# Side-chain changes in a minibinder against an ASCH domain protein

The target was an ASCH domain-containing protein from Bacillota. Its binding site combined a helical stretch with nearby strand and loop residues, presenting both nonpolar and charged side chains.

Target sequence: MKCLTIMEPYATLIALGNKRIETRSWKTSFRGRIAIHASKNINKASKEDCLIAEYLTILQPDYIQLAKDKKTVYNFDFGKVVAYADLVDCVQMKVLTDEHAVLSNGLKVEGDELLFGNFEPGRYAWILENVEKVEAAGEVVKGRLGLWNLEV

The starting design was a 91-residue minibinder with the sequence: NDDELSPEEEKRKKLQKLRIDFILILHYIEDIEENGGGGGESSAEVYAAYSRRKRKKRPKQPPTAADYAEIAELEAELEEIEAQIAEVKAQ

Computed backbone of the complex, before any changes:
């Protein structure tokens, strides 16, 4: 099965159905079912995104937690497959304003979706549908770059 | 009405809101301490400052006396939020 490794919190946002468009600097001609794999690591920029109010409303308390010592805990399923989705289209981003992005197929992206990705013109929007969240914890899987083959 | 939340769901949402407010204010205080203040911010301005990662990076500078006064006000707000969390949990 084809698999895409995505950093948290974006992998979890896809699994929950809040993020329907993955954003990348590269395109693919592949169409079909893919596994969504959460990266083992989270960087500073992604942690900062978790602290945006729109993200916290979705992610608290299951994934972003306030510990007893008043520290923020990033409780994601790092290194695990978190969802399956249909990759139905891959289109180029053409216009970005403060309020929306326009894709090469004429689709207008706005609201929270615009907040959950990087829609800079020239990048690619990977359109996902029929998302199925993985409910049971799986084992940690080593991620690879690009769209890679997960052994089933 | 048919759309009313149960008492348990109302409690859960209230706790979520209070905990989100705590997390946002805490990290805003930490940003002031590390990088210096951006001006006297309310909780609404804290939300705006963290929206869409639009906050400009600015040169790190030591906190000013005005920044420490702002931190003290924000810490008082954290204490009030902690009291509200405890109150809601006890219901």
């Amino acid at each position: 099965m084809k698999c895409l490794t995505i950093m948290e919190p974006y992998a979890t946002l896809i699994a929950l159905g809040n993020k329907r468009i993955e954003t990348r600097s590269w395109k693919t001609s592949f169409r079909g079912r893919i596994a969504i794999h959460a990266s083992k690591n989270i960087n500073k920029a992604s942690k900062e995104d978790c602290l945006i109010a729109e993200y916290l409303t979705i992610l608290q308390p299951d994934y972003i937690q306030l510990a007893k010592d008043k520290k923020t805990v990033y409780n994601f399923d790092f290194g695990k497959v978190v969802a399956y989705a249909d990759l139905v289209d891959c289109v180029q981003m053409k216009v970005l304003t403060d309020e929306h992005a326009v894709l090469s197929n004429g689709l207008k992206v706005e609201g929270d979706e615009l907040l959950f990705g990087n829609f800079e013109p020239g990048r690619y929007a990977w359109i996902l549908e029929n998302v199925e969240k993985v409910e049971a914890a799986g084992e940690v899987v080593k991620g690879r770059l690009g769209l890679w083959n997960l052994e089933v | 009405n048919d759309d009313e939340l149960s008492p348990e769901e109302e409690k859960r949402k209230k706790l979520q809101k209070l905990r989100i407010d705590f997390i946002l204010i805490l990290h805003y205080i930490e940003d002031i301490e590390e990088n210096g203040g951006g001006g006297g911010e309310s909780s609404a301005e804290v939300y705006a400052a963290y929206s869409r990662r639009k906050r400009k990076k600015r040169p790190k500078q030591p906190p000013t006396a005005a920044d420490y006064a702002e931190i003290a006000e924000l810490e008082a707000e954290l204490e009030e939020i902690e009291a509200q969390i405890a109150e809601v949990k006890a219901q």

All structures and binding effects here were computed, not measured, and may be mistaken. Each variant was built on the best design so far, the current lead, and compared with it. Changes always refer to binder residues.

## I20→L/I23→A/L26→A

In the binder's first helix, I20 rested against target L56 and Q60, I23 against target L56 and L66, and L26 grazed target K70. Computed binding fell sharply, and no reliable complex emerged. The alanines probably removed needed nonpolar bulk, although no change was tested separately.

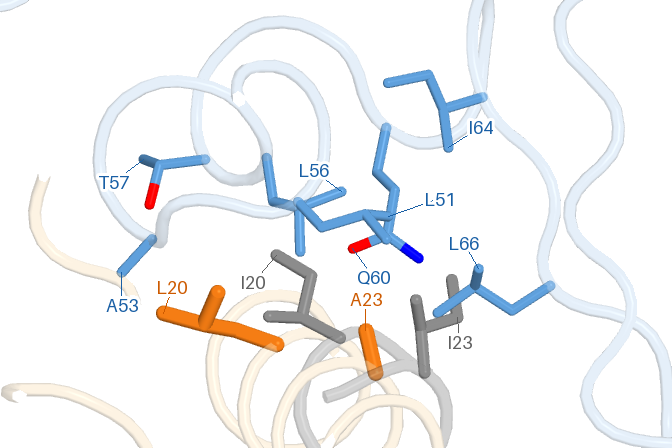
I23→A and I20→L near target L56, Q60 and L66, with old side chains gray, new ones orange and target residues blue. In every panel, a dashed line is a polar contact in that particular model; the text goes by what most predictions agree on, which may be fewer bonds.

## Q16→H

Q16, in the same helix, hydrogen-bonded to the backbone of target T57 and Q60 and leaned on Q60. Histidine made a poorer predicted binder. It kept both bonds and, along with binder I20, gained contact with target T57, so the contacts did not explain the decline.

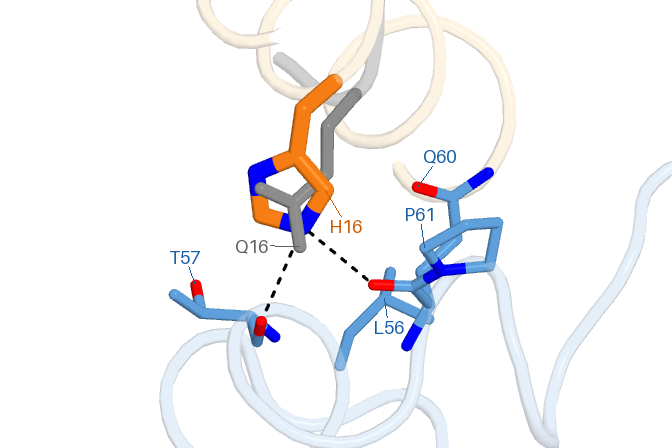
Q16→H beside target T57 and Q60.

## I23→S

I23 spanned target L56 and L66. Serine was predicted to be severely damaging, and the binder could no longer be placed with confidence. A small polar side chain presumably could not cover two leucines as the branched hydrocarbon had.

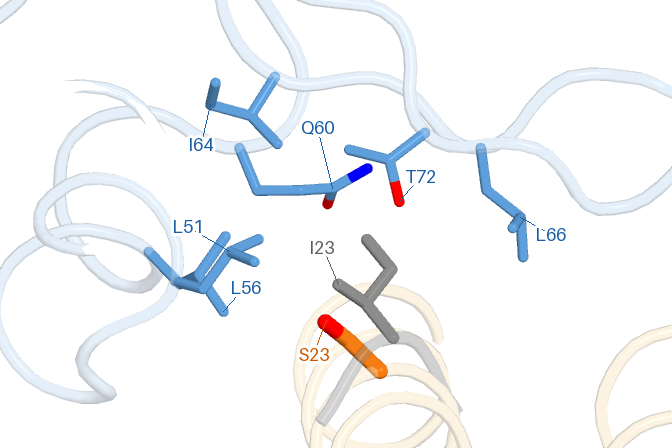
I23→S overlaid on the earlier design's pose, near target L56 and L66.

## Q16→H/I20→V/E30→R

Q16 bonded to the target backbone and I20 touched target L56 and Q60, while E30, farther along the helix, had no stable partner. Computed binding went up, and this variant became the current lead.

H16 bonded to the backbone of target T57, V20 retained target L56, and R30 lay against target K70 and hydrogen-bonded to its backbone. Binder L24 and L26 also gained target A53 and L66, respectively. Unlike glutamate, arginine can donate hydrogen bonds to a backbone carbonyl, and smaller valine may have let the helix settle closer. Neither was isolated, but histidine alone had been unfavorable.

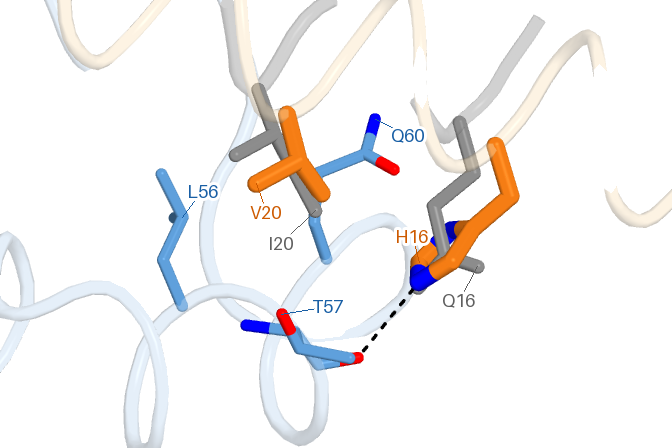
Q16→H and I20→V facing target L56, T57 and Q60.

## H27→K

H27, in the first helix, lay against target L51 and hydrogen-bonded to target T72. Lysine was expected to hurt badly. It still touched L51 but lost the bond, suggesting that the compact ring combined packing and polar contact in a way that a flexible, charged chain could not.

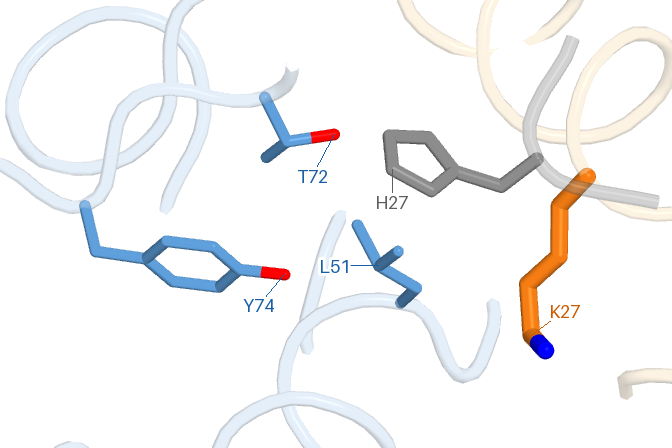
H27→K near target L51, T72 and Y74.

## E79→D

E79 sat in the third helix without lasting target contact. The aspartate variant was a poorer predicted binder. D79 found no partner either, and contacts gained elsewhere did not account for the result. Aspartate's lower helix propensity was one possible cause.

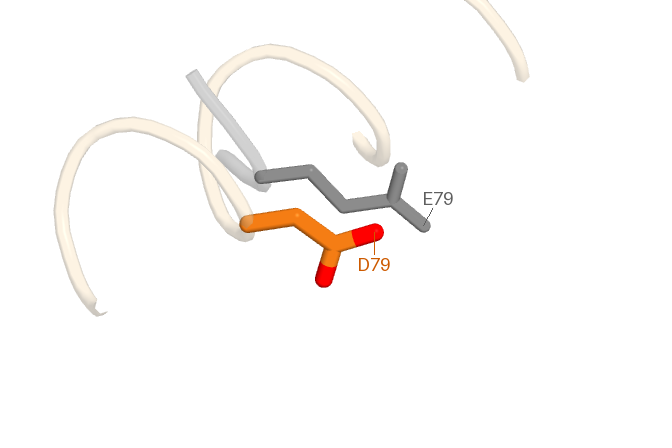
E79→D, with no target residue close enough to draw.

## R19→Q

R19, in the first helix, only brushed target Q60. Glutamine was predicted to be tolerated, with essentially no change in binding, and was not carried forward. Q19 hydrogen-bonded to Q60, but such a bond may merely have replaced one with water.

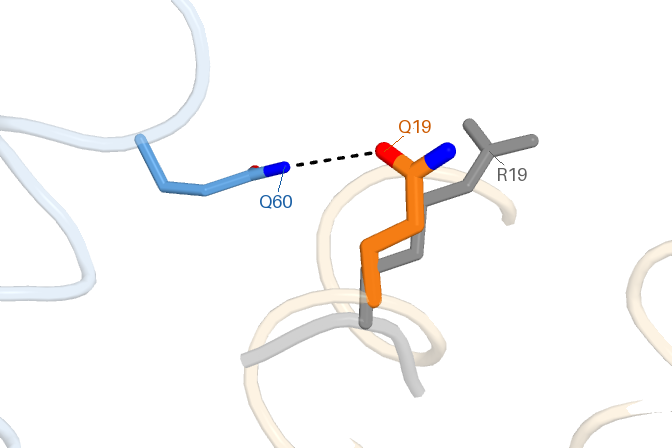
R19→Q beside target Q60.

## H16→Q/Y50→F/S51→R

H16 touched target T57 and Q60. Y50, in the second helix, skimmed target L51 and I52, and S51, in the following loop, skimmed target I52, A53 and E54. Computed binding went down.

Q16 bonded to the target backbone but lost histidine's packing, F50 had no stable contact, and R51 remained marginal. A new salt bridge between binder R53 and target D49 apparently did not compensate.

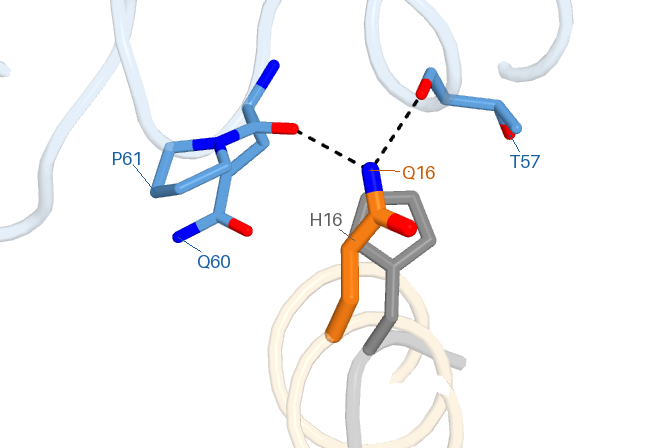
H16→Q near target T57, Q60 and P61.

## H16→Q/V20→I/K89→E

H16 sat against target T57 and Q60 and V20 against target L56, whereas K89, in the third helix, had no regular partner. The combination was expected to hurt.

I20 regained target Q60, but binder L24 and L26 lost their packing and R30 its backbone bond. Arginine's bond may therefore have depended on positions 16 and 20 seating the helix, although the uncontacted E89 confounded the comparison.

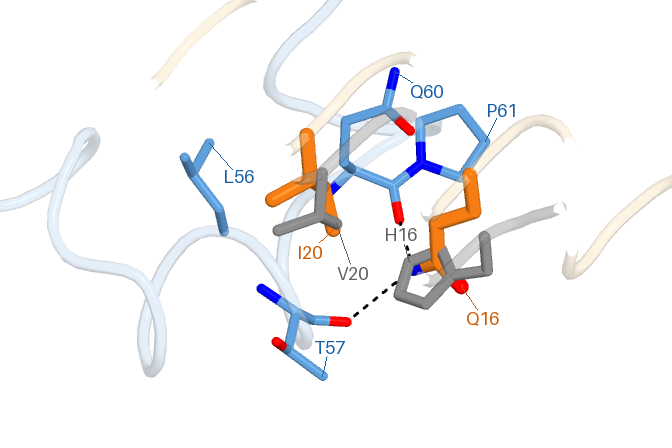
H16→Q and V20→I facing target L56, T57 and Q60.

## V20→I/L24→A/L26→A

V20 touched target L56, L24 covered target A53 and L56, and L26 met target L66. This variant was a far poorer predicted binder, with no dependable binding arrangement. Trimming two leucines likely removed too much hydrophobic surface, though their individual contributions remained unresolved.

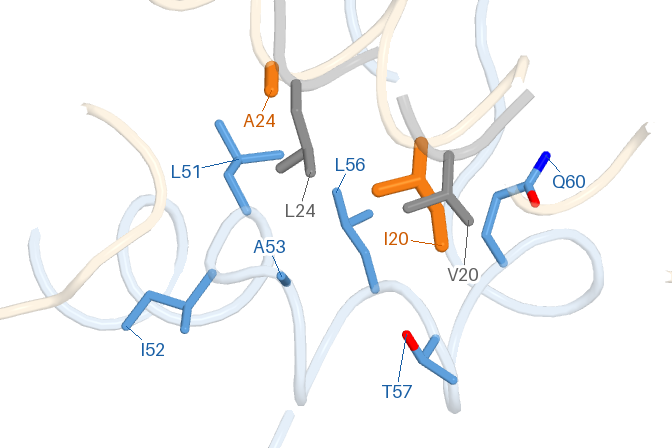
V20→I and L24→A near target A53, L56 and Q60.

## I23→L/Y50→I/S51→L

I23 bridged target L56 and L66, while Y50 and S51 lightly touched the region around target I52. Computed binding dropped steeply.

L23 still reached both leucines, but I50 and L51 held no contact. Either isoleucine's exact shape mattered or the two outer positions suited polar groups better. The contacts could not settle this.

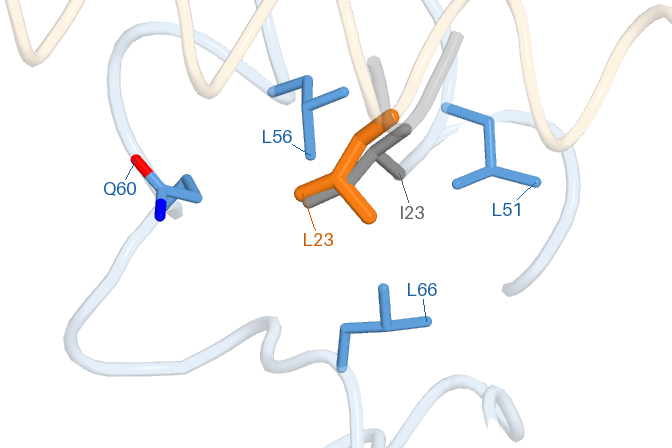
I23→L near target L56 and L66.

## V20→E

V20 lay against target L56. Glutamate was predicted to be damaging. It kept that contact and added a hydrogen bond to target T57, but partly burying a charge beside leucine probably cost more than the bond returned.

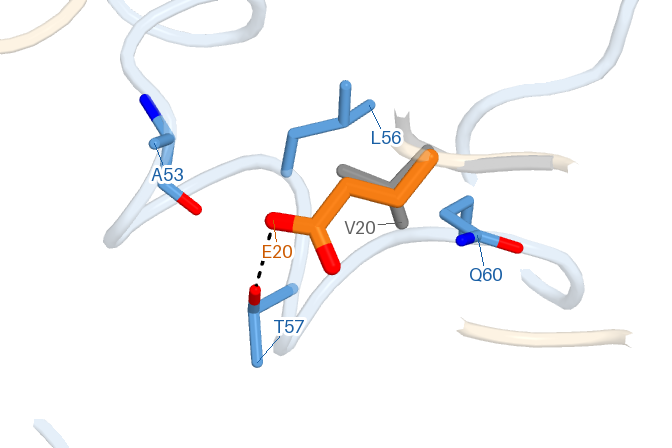
V20→E beside target L56 and T57.

## V20→S/F22→Q/L26→F

V20 contacted target L56, and F22 and L26, also in the first helix, both rested on target L66. The changes were expected to hurt greatly.

The binder shifted, and its L24 lost target A53. S20 hydrogen-bonded to target Q60, Q22 scarcely reached L66, and F26 touched L66 and target K70. Weaker nonpolar coverage and a bulkier ring may both have contributed.

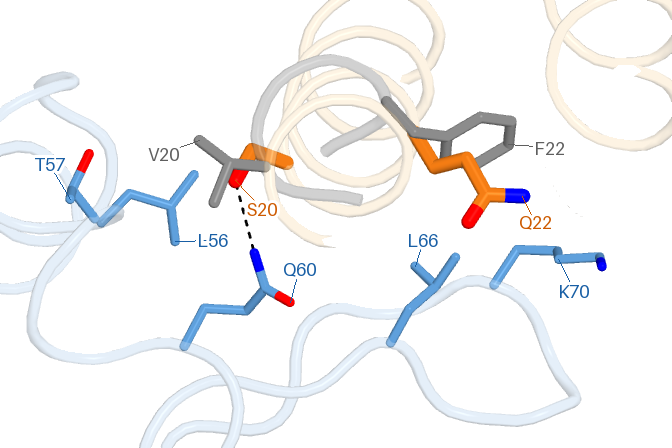
V20→S and F22→Q near target L56, Q60 and L66.

## E41→L

E41 lay in a loop with no persistent target contact. Leucine was predicted to be advantageous, and the variant became the current lead.

L41 had no target partner either, but binder Y47 now met target A53 and binder S51 hydrogen-bonded to target E54. The effect seemed indirect, perhaps through repositioning of the second helix or removal of a negative charge.

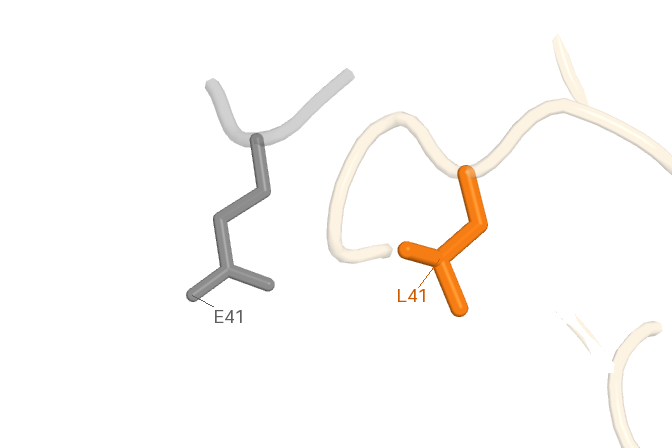
E41→L, with the old binder overlaid on the new pose and no target residue close enough to draw.

## L24→P/R30→W/Y50→R

L24 covered target A53 and L56, R30 bonded to the backbone of target K70, and Y50 shared a backbone-to-backbone hydrogen bond with target A53. The result was a much poorer predicted binder that lacked a credible docked position. Proline could have distorted the first helix, but the other changes could not be excluded.

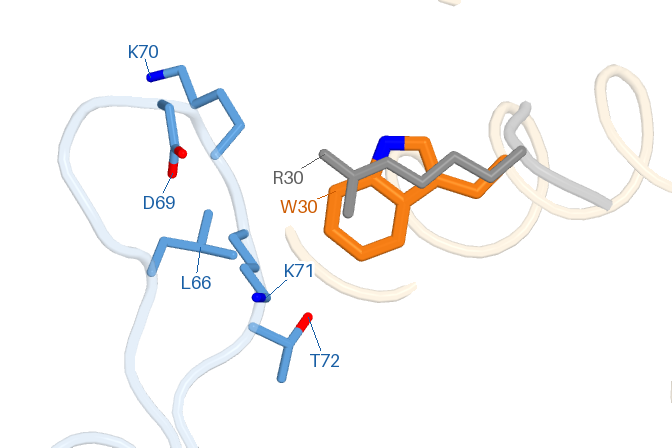
R30→W overlaid on the earlier design's pose, near target D69, K70 and K71.

## R30→Y

R30 hydrogen-bonded to the backbone of target K70. With tyrosine, computed binding went down. The bond survived, but binder I23 lost target L66, suggesting that the rigid ring made the bond at some cost to helix packing.

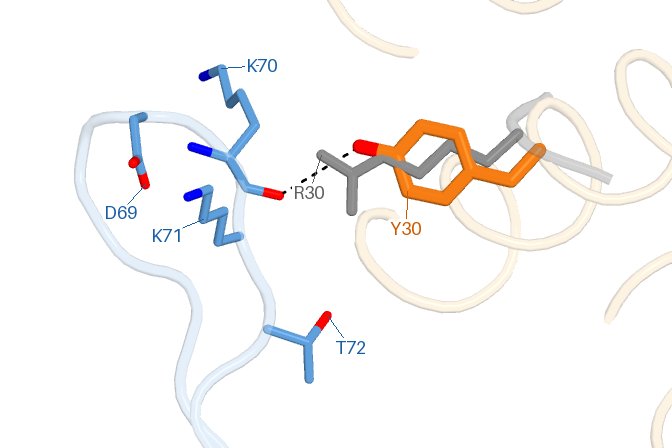
R30→Y near target D69, K70 and T72.

## The final design and the target's preferences

The best design carried Q16→H/I20→V/E30→R/E41→L and was a far better predicted binder than the start, with a confidently modelled interface.

Final sequence: NDDELSPEEEKRKKLHKLRVDFILILHYIRDIEENGGGGGLSSAEVYAAYSRRKRKKRPKQPPTAADYAEIAELEAELEEIEAQIAEVKAQ

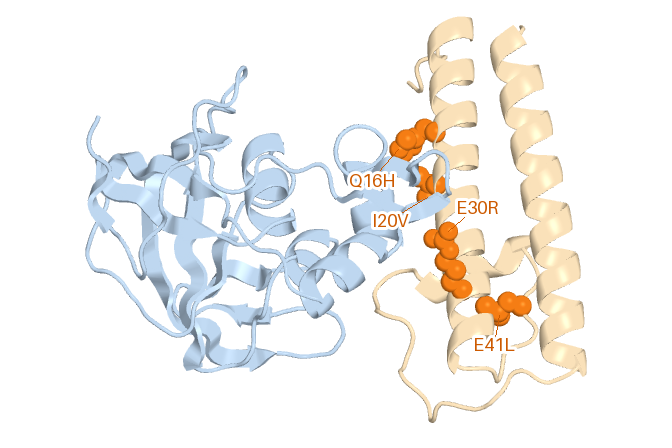
The final complex, with the target pale blue, the binder pale orange and side chains that differ from the start as orange spheres.

The predictions favored an intact first helix covering target A53, L56 and L66 with nonpolar side chains: V20, F22, I23, L24 and L26. Of these, I23 had the clearest individual support. At the ends of this patch they favored H27 against target L51 and T72, R30 at the target K70 backbone, and H16 at target T57 and Q60, the last only in combination with V20 and R30.

Farther out, the modelled interface paired binder R52 with target E54 and D112, binder K54 with target D49, and binder E82 with target K70, though these salt bridges were not tested directly. Position 19 accepted arginine or glutamine, and leucine was preferred to glutamate at 41.

The predictions argued against trimming the hydrophobic patch to alanine or serine, placing a negative charge at 20, putting lysine at 27 or tyrosine at 30, or shortening E79. Above all, they did not reward extra hydrogen bonds that came at the expense of nonpolar coverage.